Nanobody substitutions against a bacterial CatB-related O-acetyltransferase

Target sequence: MQLVDLLFYKVDDWFSLYPFVEVITDAYIGKEDTVIGDGAWIGMRAMIMPGITIGEGAIIASGAVVTKNVAPYTIVAGNPAQLVKTRFAQQIIDDLLALQLYEWPTDKFTKLQAFICAADIDILVEQALKYDLEHE

Starting nanobody (VHH, 113 residues): DVQLVESGGGLVQPGGSLRLSCAASESKFINDIVAWYRQGPGEQRELVAVIKTSGRTSYADSVKGRFTISRDNAKNMVYLLMSNLRPEDTAVYYCNRPVNSPWGQGTQVTVSS

Predicted structure:
């Protein structure tokens, strides 16, 4: 498990005066709230504009300025942030979303952690389904 | 609603065929990953077949080549076509998703001469 924890603390600038460790949501009141999906990683000093949705498992590079919605399991960087790549092939992303792994009980997530980190989605799906047999 | 409902079971002779159906009982949406399981008399429930979001399928070795899982997105249905049935295929069959969903009542398949 890498980079699942987020570090947004701003230092030595205007944002360090706020007690938040998150992005500046609502900096311009009048927009819908920004939504950050489960498992998203937001790099240090990244800025996310109001009204933006950050998809599940997305990676926002340090210093990025996100002005548009970010698709699940994609990596964006720069100012304005641009797509760098998807983390996985689209069929894998679709299966990860269907698994709803961030809704799993902590025990399930912990036991299957090695399969989540592996490159074989078909094994992860099989193990997730077998776990459900043990916990009917 | 998170519960799926199984149907289509029955009594069939060895070598026969049945098609099981899996539908959401109270929902207009079905998860893109769906699996069939079975539990024989005195046995633990086992995974039988999986259909994934792309339509890729996988099967337990014991049923490979005889069973086919498929999906009809227009009808929001998943099917298990069982061919060349054997007495050891006798079980209650269940469908479910990889989320933490309760099991349905299942549908009984009995293969007997």
């Amino acid at each position: 498990m890498q980079l699942v924890d987020l570090l947004f603390y701003k230092v030595d600038d205007w944002f360090s005066l706020y007690p938040f460790v998150e992005v500046i949501t609502d900096a311009y009141i009048g927009k819908e709230d920004t939504v950050i999906g489960d498992g998203a990683w937001i790099g240090m000093r990244a800025m996310i504009m109001p009204g933006i949705t950050i998809g599940e498992g997305a990676i926002i590079a340090s210093g990025a300025v996100v002005t548009k919605n970010v698709a699940p399991y994609t990596i964006v960087a720069g100012n304005p942030a641009q797509l760098v790549k998807t983390r996985f092939a689209q069929q894998i992303i679709d299966d990860l979303l269907a698994l709803q792994l961030y809704e799993w009980p902590t025990d399930k997530f912990t036991k299957l952690q090695a399969f989540i980190c592996a490159a074989d989605i078909d094994i992860l799906v099989e193990q997730a389904l077998k776990y459900d047999l043990e916990h009917e | 609603d998170v519960q799926l409902v199984e149907s289509g079971g029955g009594l069939v002779q060895p070598g026969g065929s049945l098609r099981l159906s899996c539908a959401a009982s109270e929902s207009k949406f079905i998860n893109d990953i769906v699996a069939w399981y079975r539990q024989g008399p005195g046995e633990q429930r086992e995974l039988v077949a999986v259909i994934k979001t792309s339509g890729r399928t996988s099967y337990a070795d014991s049923v490979k080549g005889r069973f086919t899982i498929s999906r009809d997105n227009a009808k929001n249905m998943v099917y298990l076509l069982m061919s060349n049935l054997r007495p050891e295929d006798t079980a209650v069959y269940y469908c479910n998703r990889p989320v933490n969903s309760p099991w349905g009542q299942g549908t009984q398949v009995t293969v007997s001469s």

The site is a mostly helical surface formed by two stretches of the target, Gln90 to Gln100 and Ile121 to Glu136. It combines nonpolar residues (Ala98, Leu99, Val125, Leu129, Leu133) with acidic ones (Asp94, Asp95, Asp122, Asp132, Glu136). The starting nanobody meets it with all three CDRs and several framework side chains. Numbering runs sequentially along each chain and follows no antibody scheme.

Every structure and binding outcome here is a computed prediction, with no measured affinity behind it. All substitutions are in the nanobody, and each candidate is built on and compared with the baseline, the best design up to that point.

1. Lys52→Phe. This CDR2 lysine lies against the target's Asp122 and Val125 and forms a salt bridge with Asp122. The calculation has no real preference between the two versions, so the baseline stays. Phenylalanine covers the same two residues without the salt bridge. Elsewhere, the nanobody's Ser58 gains a hydrogen bond to target Glu126, and its Arg56 loses one to target Gln91. Packing by the ring may make up for the missing charge pair.

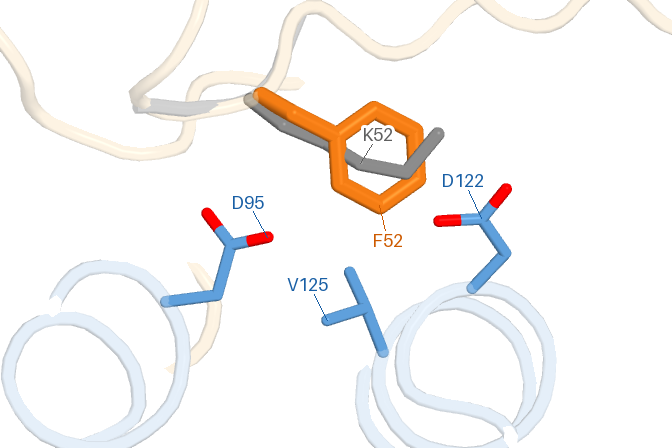
Lys52→Phe beside target Asp95, Asp122 and Val125, with the old side chain in gray, the new one in orange and the target's residues in blue. Each close-up shows one of several predicted models, with close polar atoms joined by dashes; only those that persist from model to model count as bonds in the text.

2. Val99→Ile. Val99, in CDR3, rests on the target's Gln100. The substitution is expected to make little difference and is not kept. Isoleucine touches the same glutamine, while the hydrogen bond from nanobody Arg56 to target Gln91 drops out. The extra carbon finds no new partner, which probably explains the lack of gain.

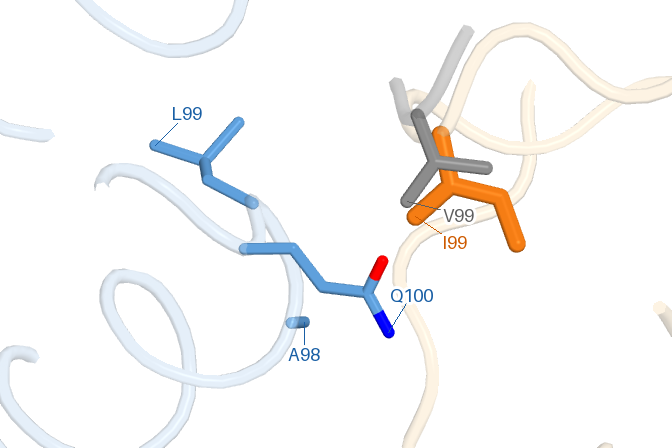
Val99→Ile with target Ala98, Leu99 and Gln100.

3. Ile33→Phe + Ser54→Asp. Ile33, in CDR1, nestles among the target's Asp95, Ala98, Leu99 and Val125, while Ser54, in CDR2, touches target Gln91. The calculation strongly disfavors the pair, and it is dropped. No reliable binding pose emerges, so there are no new contacts to inspect. A rigid ring may be too large for the space isoleucine fills, and aspartate brings negative charge toward the target's Asp94 and Asp95. Either or both could be responsible.

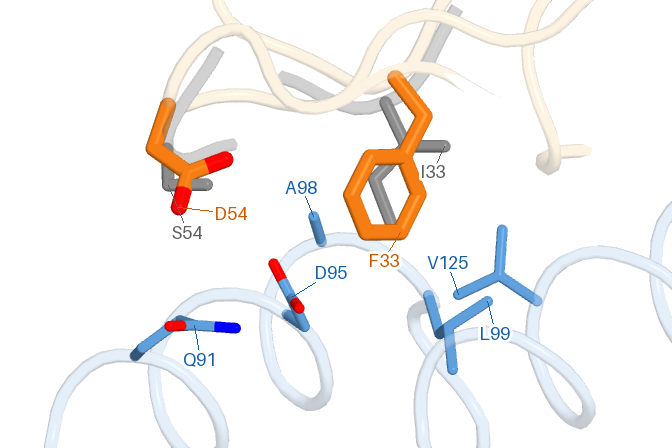
Ile33→Phe + Ser54→Asp, with target Gln91, Asp95, Ala98, Leu99 and Val125.

4. Ser54→Gln. The serine's only steady partner is target Gln91. Predicted binding comes out about level, leaving the baseline as it is. Glutamine keeps that contact and reaches far enough to hydrogen bond with target Asp94. Nanobody Arg56 now also leans on Gln91, and nanobody Pro98 makes a backbone hydrogen bond to target Trp104, but Lys52 loses its packing against target Asp122. Exposed hydrogen bonds compete with water, which may be why the additions count for little.

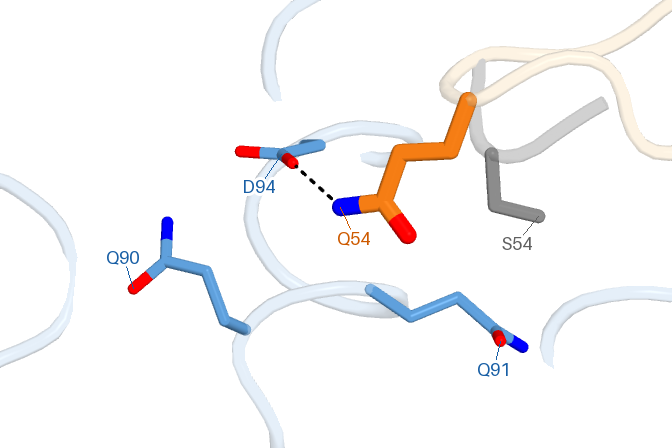
Ser54→Gln near target Gln90, Gln91 and Asp94.

5. Asn31→His. This CDR1 asparagine has no lasting contact with the target. The change is expected neither to help nor to hurt, and it is set aside. Histidine also stays clear of the target. The salt bridge from nanobody Arg45 to target Glu136 disappears, with no evident cost.

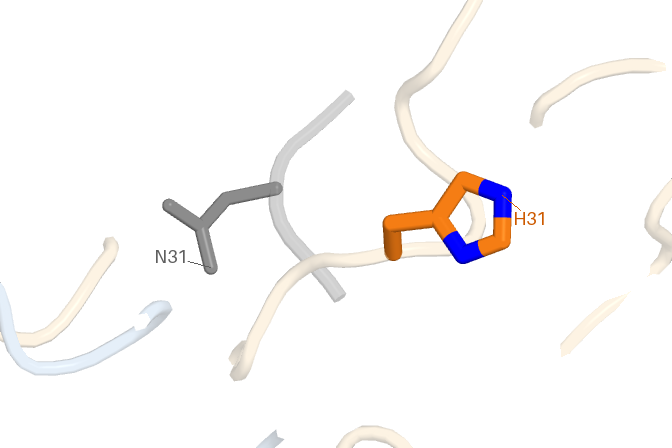
Asn31→His, with the old binder laid onto the new pose and no target residue close enough to draw.

6. Asn31→Thr. The same noncontacting asparagine becomes a small, branched residue. The calculation is indifferent, so Asn31 remains. Threonine finds no partner and the other contacts are unchanged. Both results at position 31 suggest that it sits outside the working interface.

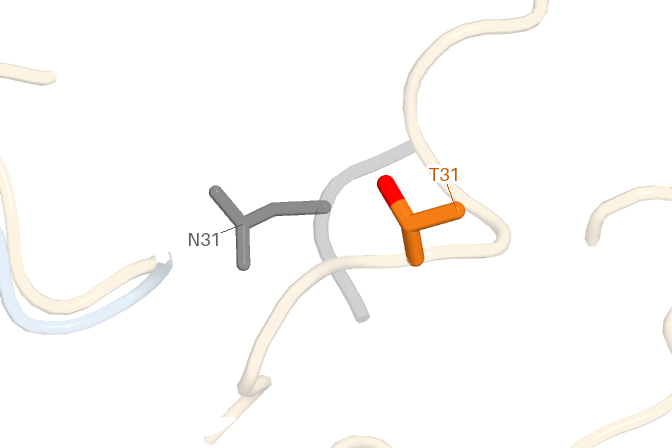
Asn31→Thr, with the old binder laid onto the new pose and no target residue in drawing range.

7. Ser54→Gln + Pro98→Ala. Ser54 touches target Gln91, and the CDR3 proline sits against target Leu99. This combination is favored by the calculation and becomes the baseline, with both substitutions carried forward. Gln54 again contacts Gln91 and hydrogen bonds to target Asp94, and nanobody Arg56 again settles against Gln91. The new alanine only grazes the target's Ala98, Leu99, Leu129 and Asp132.

Since Gln54 alone is neutral in candidate 4, the alanine makes the difference in this background, though it may need the glutamine to do so. Its faint contacts do not explain the gain. Removing the proline ring could let CDR3 sit more comfortably.

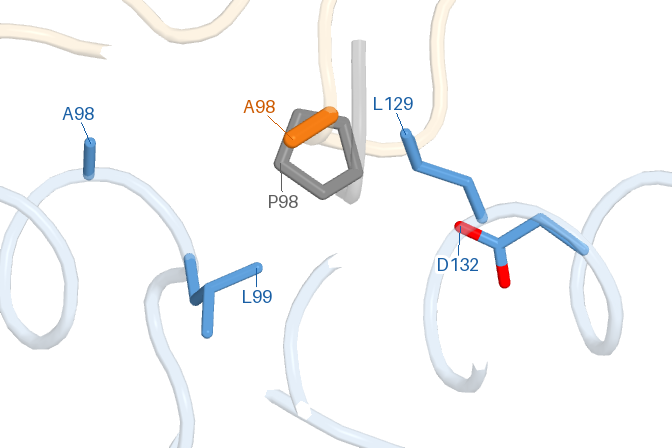
Pro98→Ala with the target's Ala98, Leu99, Leu129 and Asp132.

8. Thr53→Asn + Arg56→Glu. Both positions are in CDR2. Thr53 lies against target Asp94 and makes two hydrogen bonds to Asp95, one involving backbone. Arg56 forms salt bridges with target Asp95 and Asp122, and both touches and hydrogen bonds to Gln91. Together the substitutions are expected to hurt badly, and neither is kept. The model cannot place the nanobody with confidence. Charge reversal is the natural suspect, since glutamate would face two carboxylates that arginine pairs with, but the asparagine's share cannot be separated out.

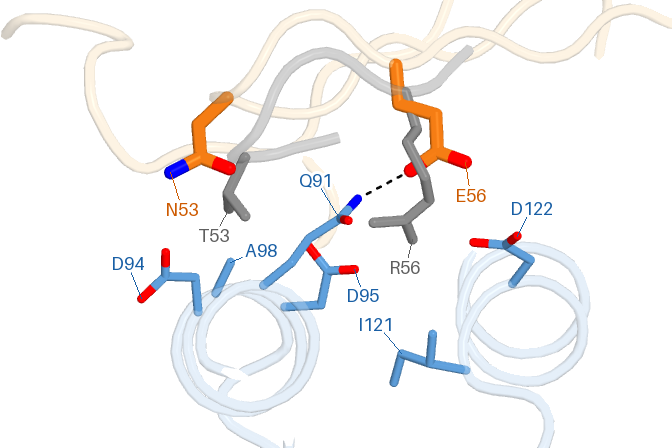
Thr53→Asn + Arg56→Glu among target Gln91, Asp94, Asp95, Ala98, Ile121 and Asp122.

9. Ser58→Asn. In the baseline, this CDR2 serine has no regular target partner. The prediction hardly moves, and the serine stays. Asparagine just brushes target Asp122. Nanobody Trp103 gains contact with target Glu136, while Arg56 loses its salt bridge to target Asp95. These shifts may roughly cancel.

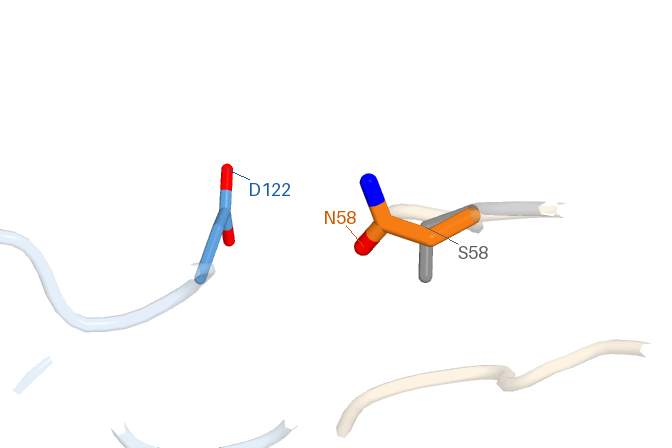
Ser58→Asn next to target Asp122.

10. Val50→Trp + Ala98→Leu. Val50, in CDR2, sits on target Leu129, and the nanobody's Ala98 lightly touches the target's Ala98, Leu99, Leu129 and Asp132. The calculation disfavors this candidate, so the baseline holds. Both new side chains make more contact: tryptophan with target Glu126 and Leu129, leucine with target Leu99, Ala128 and Leu129. Nanobody Ala35 also presses on Leu129. However, Ile33 loses contact with target Asp95, and Lys52 stops packing against target Asp122. Added bulk around Leu129 may push the neighboring loops out of their preferred fit, though neither substitution is tested alone.

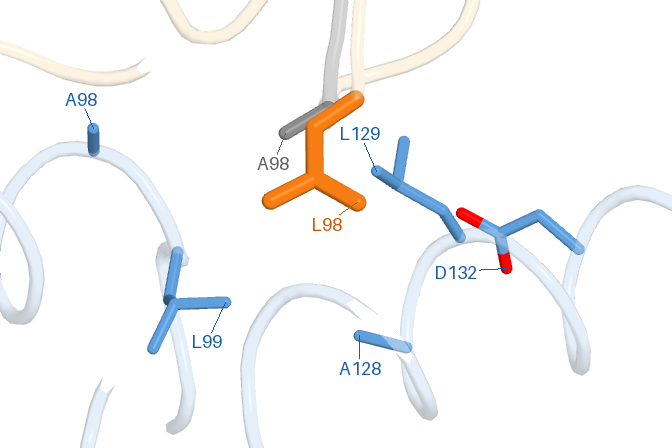
Nanobody Ala98→Leu with the target's Ala98, Leu99, Ala128, Leu129 and Asp132.

11. Ile33→Met + Ala35→Gly. Of these CDR1 residues, Ile33 contacts the target's Asp95, Ala98, Leu99 and Val125, and Ala35 skims target Leu129. The pair is expected to hurt considerably and is discarded. Methionine keeps three of isoleucine's partners but misses Leu99, glycine has no steady contact, and nanobody Leu47 comes away from target Lys130. Nonpolar packing probably suffers, and glycine may also loosen the strand it sits in. Both candidates that replace Ile33 fare very poorly, but each carries a second substitution.

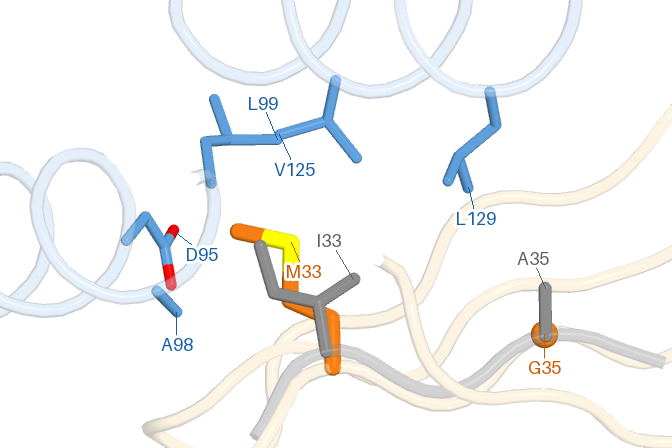
Ile33→Met + Ala35→Gly facing target Asp95, Ala98, Leu99, Val125 and Leu129.

12. Thr53→Val. The threonine touches target Asp94 and has both a side-chain and a backbone hydrogen bond to Asp95. The substitution is expected to help, and Val53 joins Gln54 and Ala98 in the baseline. Valine has nearly the same shape, with a methyl group in place of the hydroxyl. It keeps the Asp94 contact and the backbone hydrogen bond but gives up the side-chain one, and nanobody Leu47 loses touch with target Lys130.

The contacts alone do not account for the improvement. One possibility is that the hydroxyl's bond does not repay the cost of shedding water, so a nonpolar group of the same size fits better.

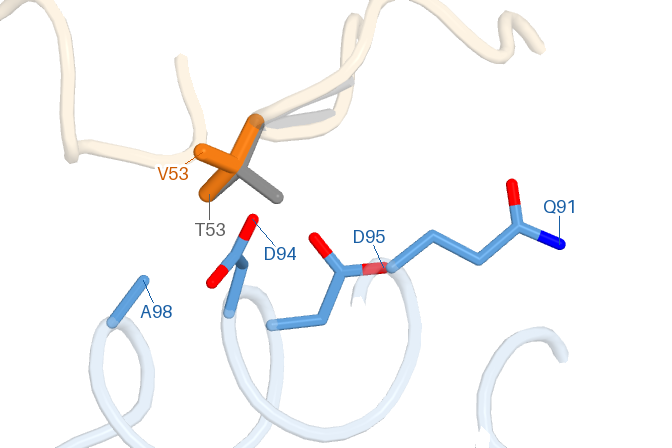
Thr53→Val beside target Gln91, Asp94, Asp95 and Ala98.

13. Arg56→Lys. Arginine engages target Gln91 and bridges to both Asp95 and Asp122. The calculation rates the two residues about equally, and arginine is retained. Lysine lies against Asp122 and keeps that salt bridge, giving up the other partners. Read alongside candidate 8, this suggests that positive charge here matters more than arginine's full network.

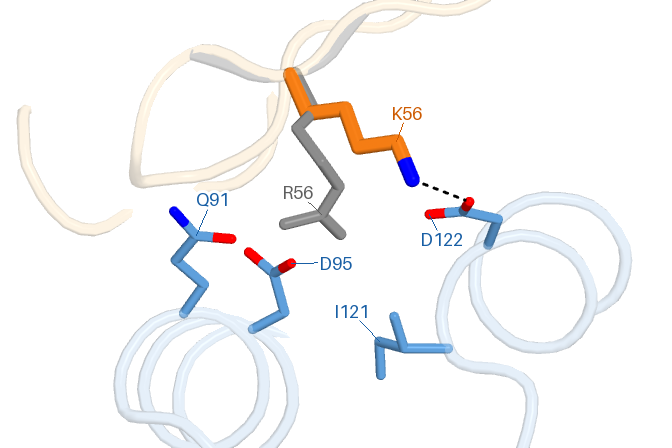
Arg56→Lys with target Gln91, Asp95, Ile121 and Asp122.

14. Lys28→Ser + Asn100→Pro. Lys28, in CDR1, makes no steady target contact, and Asn100, in CDR3, only brushes target Asp132. No appreciable effect is expected, and the baseline is unchanged. Serine stays away from the target, proline keeps the light touch on Asp132, and nanobody Leu47 regains target Lys130. Both positions appear too peripheral to matter much.

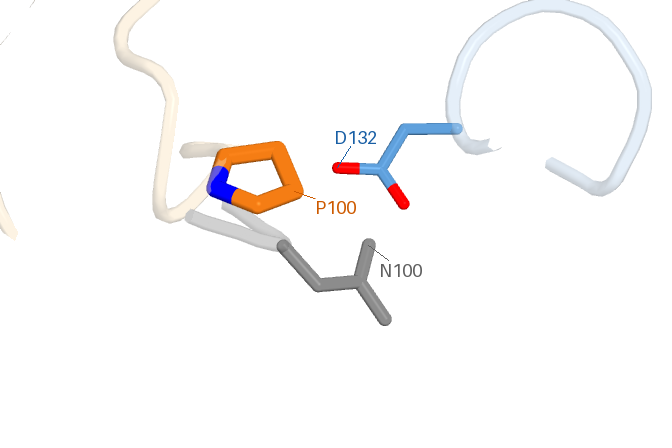
Asn100→Pro near target Asp132.

15. Asn100→Pro. This time only the asparagine that grazes target Asp132 is replaced. The result is a predicted tie, so Asn100 stays. Proline makes the same slight contact, while nanobody Arg56 no longer packs against target Gln91. The loop seems to tolerate proline here, and the similar outcome of candidate 14 implies that Lys28→Ser does little too.

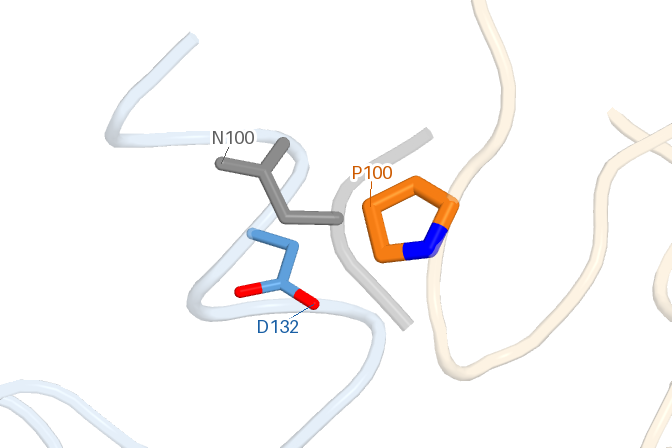
The single substitution Asn100→Pro, with target Asp132.

16. Phe29→Leu + Lys52→Phe. Phe29, in CDR1, has no stable target contact. In this baseline, Lys52 lies against target Asp95 and Val125 and pairs with Asp122. The candidate is neither favored nor disfavored, and it is not adopted. Leucine remains out of contact. Phenylalanine covers all three of lysine's partners without the salt bridge, and nanobody Arg56 lets go of target Gln91. As in candidate 1, an aromatic surface seems a fair trade for the charge.

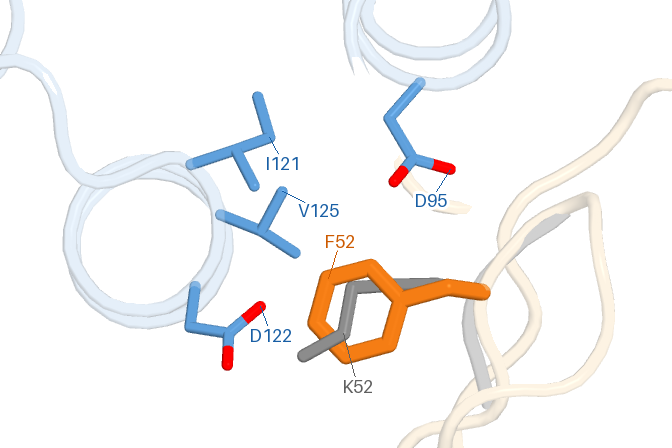
Lys52→Phe with target Asp95, Ile121, Asp122 and Val125.

17. Ile30→Lys + Arg56→Lys. Ile30, in CDR1, has no steady partner on the target, whereas Arg56 engages target Gln91, Asp95 and Asp122. Expected binding is much the same, so the baseline stands. Lys30 finds no partner, and Lys56 again touches and pairs with Asp122 alone. Extra positive charge away from the target's acids apparently adds little.

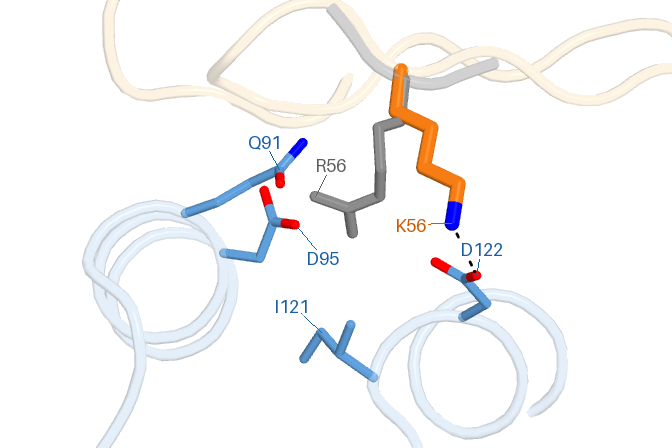
Arg56→Lys, with target Gln91, Asp95, Ile121 and Asp122 drawn.

The best design overall is candidate 12, which carries Thr53→Val + Ser54→Gln + Pro98→Ala. The calculation favors it over the starting nanobody by a wide margin and models its interface with confidence.

Final sequence: DVQLVESGGGLVQPGGSLRLSCAASESKFINDIVAWYRQGPGEQRELVAVIKVQGRTSYADSVKGRFTISRDNAKNMVYLLMSNLRPEDTAVYYCNRAVNSPWGQGTQVTVSS

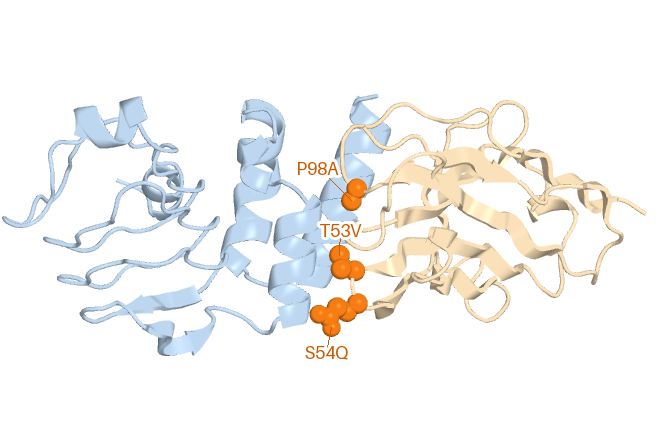
The whole final complex, with the target in pale blue, the nanobody in pale orange and the side chains that differ from the start as orange spheres.

For this target, the predictions favor a close-fitting nonpolar center with positive charge beside the acids. Nanobody Ile33 fills the space among target Asp95, Ala98, Leu99 and Val125. Leu47 and Val50 cover target Leu129, while Tyr37, Arg45 and Trp103 cover Leu133, with Arg45 also pairing with Glu136. The framework residues among these are never varied, so their role rests on modelled contacts alone.

In CDR2, the preference is for a small, branched, nonpolar residue at 53 that preserves the backbone hydrogen bond to target Asp95, and for arginine or lysine at 56, facing target Asp122. Position 52 accepts lysine or phenylalanine. Glutamine at 54 reaches target Asp94 and is favored together with alanine at CDR3 position 98. The substitutions tried at 28 to 31, 58, 99 and 100 offer no predicted gain.

The calculation argues against acidic residues at 54 or 56, replacing Ile33, trimming Ala35 to glycine, and adding bulk at 50 and 98. Each of these warnings comes from a double substitution, so none is pinned to a single residue.